# Mutations in a minibinder against a DPANN protein adenylyltransferase

The target is a protein adenylyltransferase from the DPANN group, possibly a single domain of it.

Target sequence: MKKIEEIKKKAMPVLKKFSVTRAGIFGSYARGEQNEKSDVDFLIEIEGGADLVELIRLKSNLQKAISKKVDLVEYGAIKKELKKDILNDEIRLI

Starting binder sequence: MRQRILTLPDGSELIIARDGDDIIFTFPDGVERQMTKRPNSFSLFKDAKKYGADLDALAAAVEALR

In silico complex, binder last:
């Protein structure tokens, strides 16, 4: 839990800069199963949708801000068969 | 200028090319990803991580091809 709050504090300025309207953490960090090499998995939604350059830059900026590897998944791109489990584990940041 | 070439950490090359509205990423050993206006970020980011692509360089290359 305190790792999630630390990540949120560092990530929030970046999420605002990129006009992210919805965000959450899922995966090992949300379940408390992470190790030092675990990626931080973000669910994101950007106002008006994201183009490819914006997604790449968002990923890069988040990694720099939190000093950890980041994976991004748009809420609309969650595979149908995984959606229930991913959203059940999600810890909302926005 | 229809393509950009990124040198990866192991000295191999990622080729990024525009084909109409599509951006095509060709990774070493012929692994190819094709992206349109609404990218599937899962596949691209998985391969970019696998091959160690510099994200800032990747963003700049794609932006130059827009």
């Amino acid at each position: 839990m305190k790792k999630i709050e630390e990540i949120k504090k560092k990530a929030m300025p970046v999420l605002k800069k990129f006009s992210v309207t919805r965000a959450g953490i899922f995966g090992s960090y949300a379940r408390g199963e992470q190790n030092e090499k675990s990626d931080v998995d973000f669910l994101i939604e950007i106002e008006g949708g994201a183009d490819l350059v914006e997604l790449i830059r968002l990923k890069s900026n988040l990694q720099k801000a939190i000093s950890k590897k980041v994976d991004l998944v748009e809420y609309g791109a969650i595979k149908k068969e995984l959606k229930k489990d991913i959203l059940n584990d999600e810890i909302r940041l926005i | 200028m229809r393509q950009r070439i990124l040198t990866l950490p192991d000295g191999s090359e990622l080729i990024i090319a525009r084909d109409g509205d599509d951006i095509i990423f060709t990774f070493p050993d012929g692994v190819e990803r094709q992206m349109t206006k609404r990218p599937n970020s899962f596949s691209l980011f998985k391969d970019a991580k696998k091959y160690g692509a510099d994200l800032d360089a990747l963003a700049a290359a794609v932006e130059a091809l827009r």

All structures are computed models of the binder with its target, and all binding outcomes are predictions drawn from them, not measurements.

## Trial 1: L58F

Binder L58, in helix 2, rests against target I56. L58F is predicted to make the binder bind worse, so the starting design remains the baseline. The variant has no reliable placement on the target, possibly because an aromatic ring is too bulky for the space leucine fills.

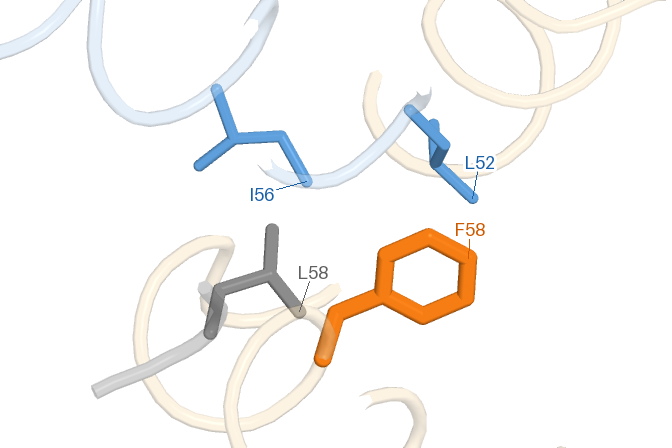
L58F near target L52 and I56, with the old side chain in gray, the new one in orange and target residues in blue. Dashes in these pictures mark polar contacts in a single prediction; only those that persist from model to model count as bonds in the text.

## Trial 2: D47R

Binder D47, in helix 1, makes no consistent target contact. With D47R in place, predicted binding is about the same as for the baseline, which is retained. The arginine also finds no partner, although the binder shifts: its P39 meets target D51, and its S41 hydrogen-bonds to the backbone of target A50 and L52. These additions bring no evident benefit.

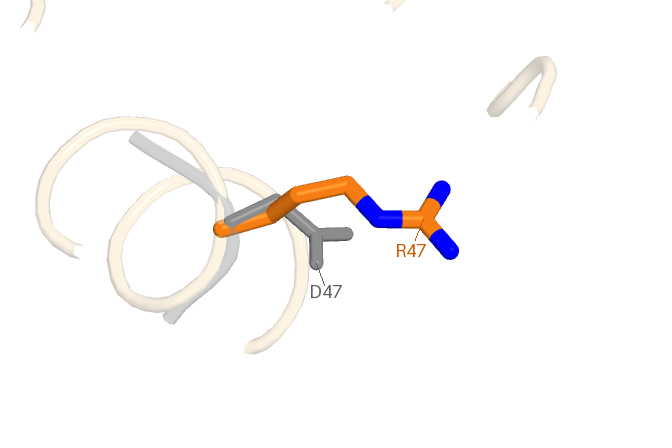
D47R, with the old binder overlaid on the new pose and no target residue close enough to draw.

## Trial 3: R66Q

The binder's C-terminal R66 forms a salt bridge with target D51 and lies against target V53. R66Q is expected to improve binding and enters the baseline. Glutamine loses the bridge and only grazes V53, so the contacts do not explain the gain.

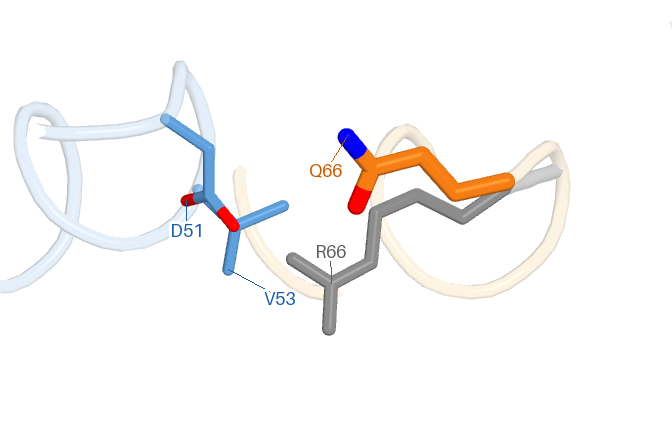
R66Q with target D51 and V53.

## Trial 4: V62I

Binder V62, in helix 2, contacts target L52 and V53. The V62I variant is modelled as less able to bind and is set aside. Isoleucine touches the same residues, suggesting that its extra methylene crowds a site valine already fills.

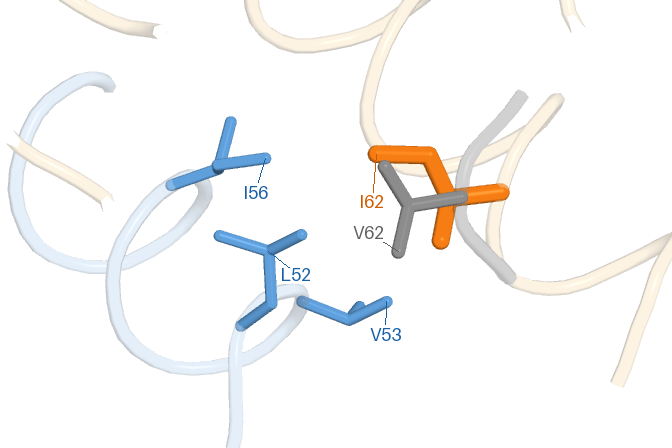
V62I with target L52, V53 and I56.

## Trial 5: T36L

Binder T36 lies in a loop and has no stable target contact. T36L makes the binder bind better in the prediction and is carried forward with R66Q. L36 forms a backbone-to-backbone hydrogen bond with target L52. Binder I23 now packs against L52 as binder M35 and L44 withdraw, and binder P39 reaches target L55. Because the new bond involves the main chain, leucine probably acts by changing how the loop sits.

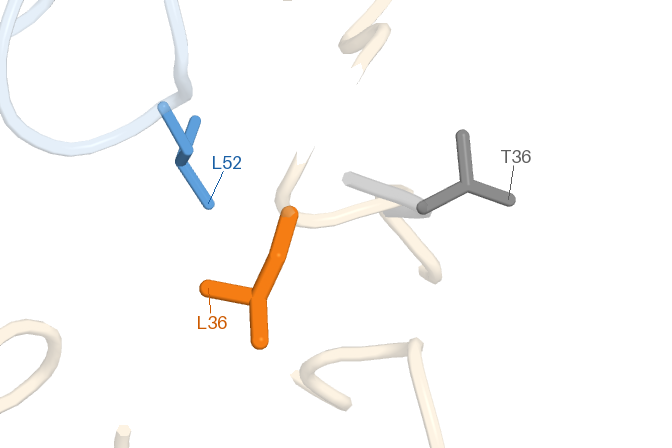
T36L beside target L52, with the old binder overlaid on the new pose.

## Trial 6: K49V

Binder K49, in helix 1, forms a salt bridge with target D39. With K49V in place, predicted binding is far weaker than for the baseline, and lysine stays. No dependable binding arrangement emerges. A short, nonpolar side chain probably suits this charged patch poorly, and valine's β-branch may also weaken the helix.

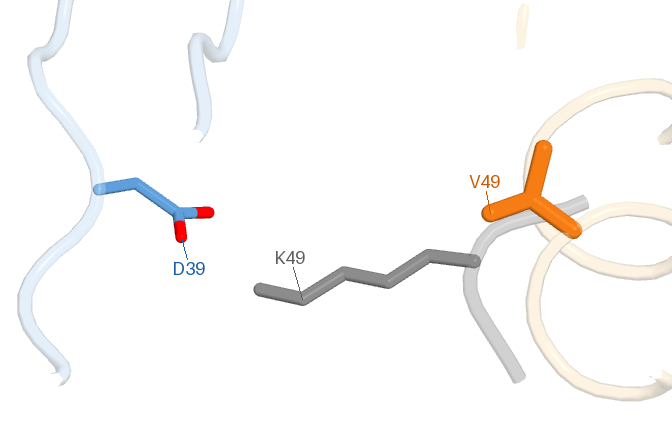
K49V with target D39.

## Trial 7: L44E

Binder L44, in helix 1, now only brushes target L52. L44E is expected to compromise binding severely and is not kept. The model cannot place the variant with confidence. So light a contact hardly explains the loss; leucine may instead support the binder's hydrophobic core, where a charge would be costly.

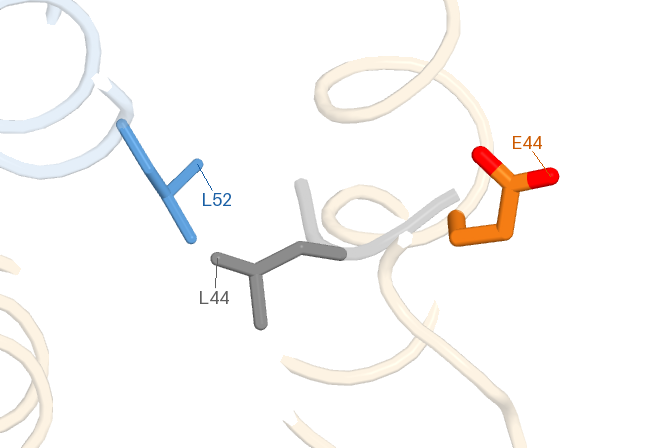
L44E with target L52.

## Trial 8: K37R

Binder loop residue K37 lightly touches target A50 and D51. The K37R variant is predicted to be less able to bind, leaving the baseline unchanged. Arginine makes no lasting contact. Target L52 loses its hydrogen bond to binder L36 and meets binder L44 instead of I23, while binder P39 leaves target D51. The cost may come from disturbing the neighbouring loop residues.

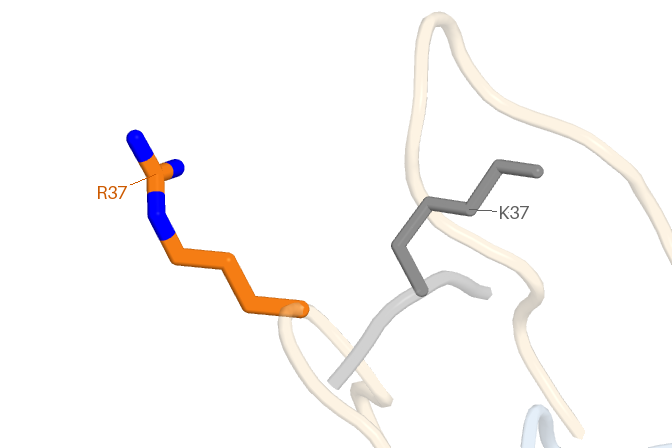
K37R, with the old binder overlaid on the new pose and no target residue near enough to show.

## Trial 9: L58I

Binder L58 still sits against target I56. L58I is computed to make the binder bind far worse, so leucine remains. The variant has no well-defined position on the target. Since the two side chains are isomers, shape or helix preference probably matters here beyond hydrophobicity alone.

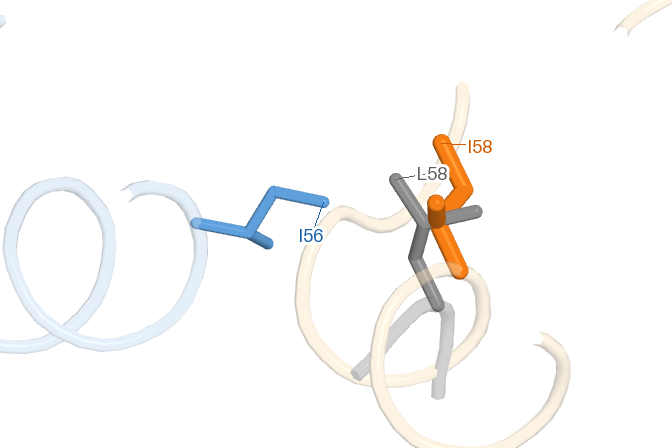
L58I with target I56.

## Trial 10: E63I

Binder E63, in helix 2, lies along target V53 and forms a salt bridge with target R57. With E63I in place, modelled binding is much weaker than for the baseline, and the mutation is dropped. No trustworthy complex results. Glutamate likely fits because it offers both an aliphatic stem for V53 and a charge for R57; isolelucine can supply only the nonpolar part.

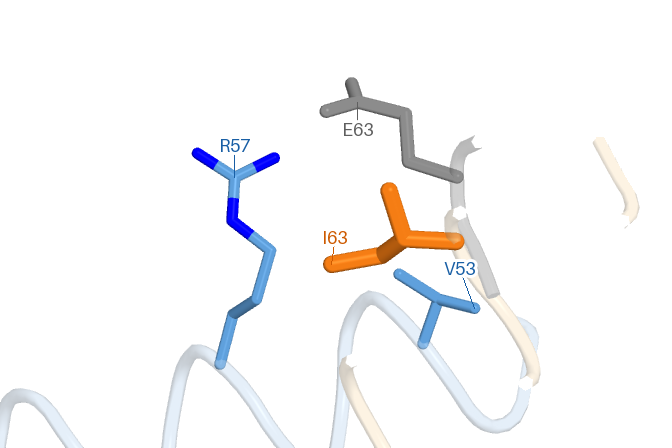
E63I with target V53 and R57.

## Trial 11: L36R

Binder L36 hydrogen-bonds through its backbone to target L52. L36R is expected to impair binding, and the baseline keeps leucine. Arginine holds no steady contact, binder I23 leaves target L52, and binder P39 leaves target D51 and L55. As threonine also lacks the backbone bond, the side chain here appears to influence the loop's placement.

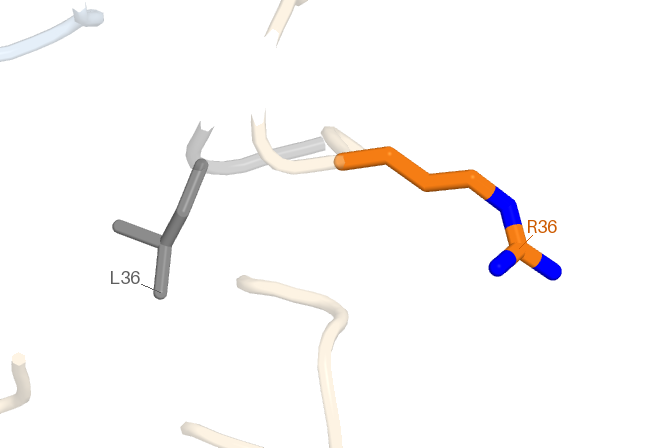
L36R, with the old binder overlaid on the new pose and no target residue within drawing range.

## Trial 12: K49D

Binder K49 pairs with target D39 in the baseline. The K49D variant is predicted to be better able to bind and becomes the baseline. Aspartate forms a salt bridge with target K59, despite lying near the like charges of target D39 and D71. This mixed patch offers a partner to either charge, which may explain why lysine and aspartate both fare better than valine.

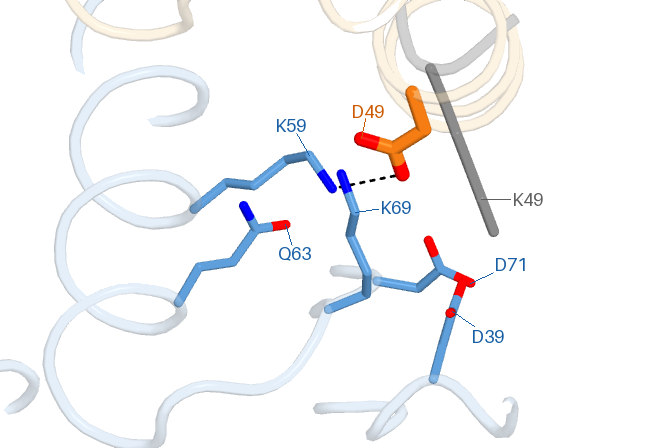
K49D with target D39, K59, Q63, K69 and D71.

## Trial 13: V62I

Binder V62 still contacts target L52 and V53, now in a baseline that includes T36L and K49D. V62I is again predicted to make the binder bind worse and is not adopted. Isoleucine keeps both partners, but binder L36 loses its backbone bond, binder L44 replaces I23 against target L52, and binder P39 leaves target L55. The added bulk may displace the loop from the target.

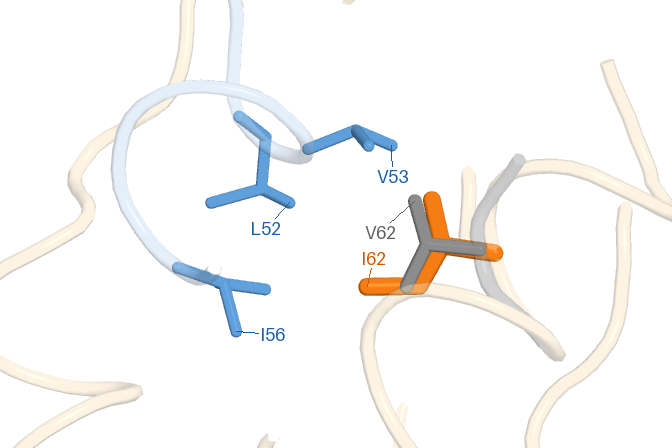
V62I with target L52, V53 and I56.

## Trial 14: Q66R

Binder Q66 skims target D51 and V53, and Q66R restores the starting residue. With it in place, predicted binding is about the same as for the baseline, so glutamine stays. Arginine regains the D51 salt bridge and the V53 packing. Together with trial 3, this suggests that these terminal contacts offer no net advantage.

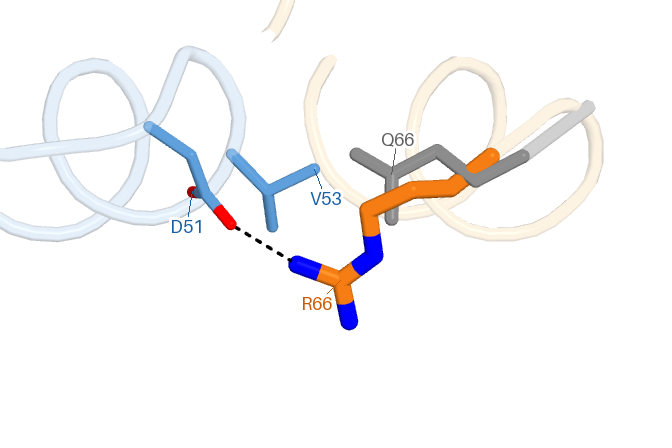
Q66R with target D51 and V53.

## Trial 15: D56Q

Binder D56, in helix 2, hydrogen-bonds to target S60 and forms a salt bridge with target K64. D56Q is expected to weaken binding and is left out. Glutamine keeps the hydrogen bond but loses the bridge, a likely cause of the decline. Changes elsewhere may contribute: binder L36 loses its backbone bond, binder P39 leaves target L55, and binder L44 replaces I23 at target L52.

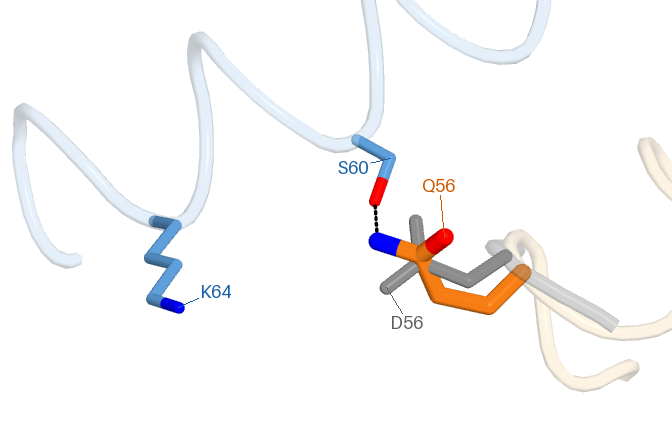
D56Q with target S60 and K64.

## Trial 16: S41P

Binder S41, in the loop before helix 1, makes only glancing contact with target L55. The S41P variant is modelled as better able to bind and is carried forward. Proline packs against L55, and binder Q34 gains contact with target L52. The ring probably adds nonpolar surface while stiffening the entry to the helix.

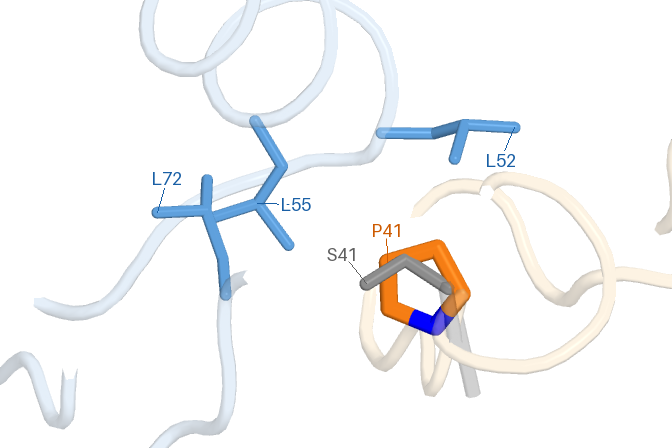
S41P with target L52, L55 and L72.

## Trial 17: L58E

Binder L58 continues to pack against target I56. L58E is predicted to make the binder bind far worse, and the baseline stands. The model finds no convincing way to seat the variant, plausibly because a carboxylate is costly to bury against a nonpolar side chain.

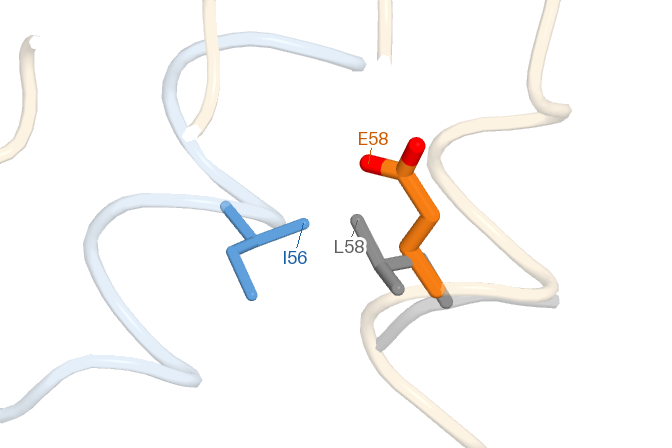
L58E with target I56.

## Trial 18: A59I

Binder A59, in helix 2, sits against target I56 and R57. With A59I in place, computed binding is weaker than for the baseline, so alanine is retained. Isoleucine touches the same residues, but binder V62 loses contact with target L52. The larger side chain may wedge the helix away from the target.

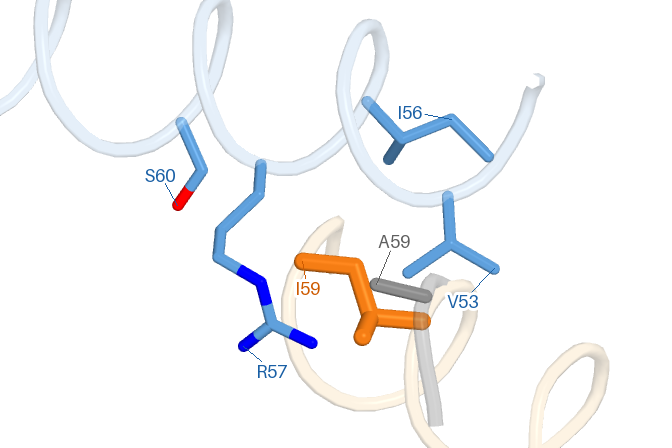
A59I with target V53, I56, R57 and S60.

## The design with T36L, S41P, K49D and R66Q

The best design of the series is the baseline from trial 16, which is predicted to bind far better than the starting binder.

Final binder sequence: MRQRILTLPDGSELIIARDGDDIIFTFPDGVERQMLKRPNPFSLFKDADKYGADLDALAAAVEALQ

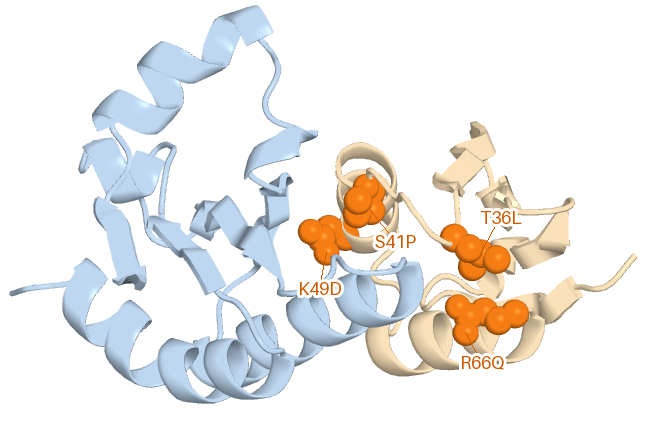
The whole final complex, with the target in pale blue, the binder in pale orange and the side chains of T36L, S41P, K49D and R66Q as orange spheres.

## What the predictions favor

The predictions favor close nonpolar packing along the target helix bearing L52, V53, L55 and I56. Binder I23, F25, Q34, P39 and V62 surround target L52, while binder F45, L55, L58 and A59 cover target I56. Binder F42 and F45 extend the interface to the target strand at D71, L72 and V73. Among the residues tried, the binder does best with leucine at 44 and 58, alanine at 59 and valine at 62. In its loop, leucine at 36 accompanies a backbone hydrogen bond to target L52, and proline at 41 adds packing on target L55.

Around this patch, the models favor acidic binder residues facing basic target ones: D49 with target K59 and K69, D56 with target K64, and E63 with target R57. Binder K46, not varied here, pairs with target D39 and D71. A salt bridge from binder position 66 appears dispensable.

The predictions disfavor added bulk at binder positions 59 and 62, an aromatic, β-branched or acidic residue at 58, glutamate at 44, and arginine at 36 or 37. They also argue against removing the charge at 49, 56 or 63, with the largest losses for the nonpolar replacements at 49 and 63.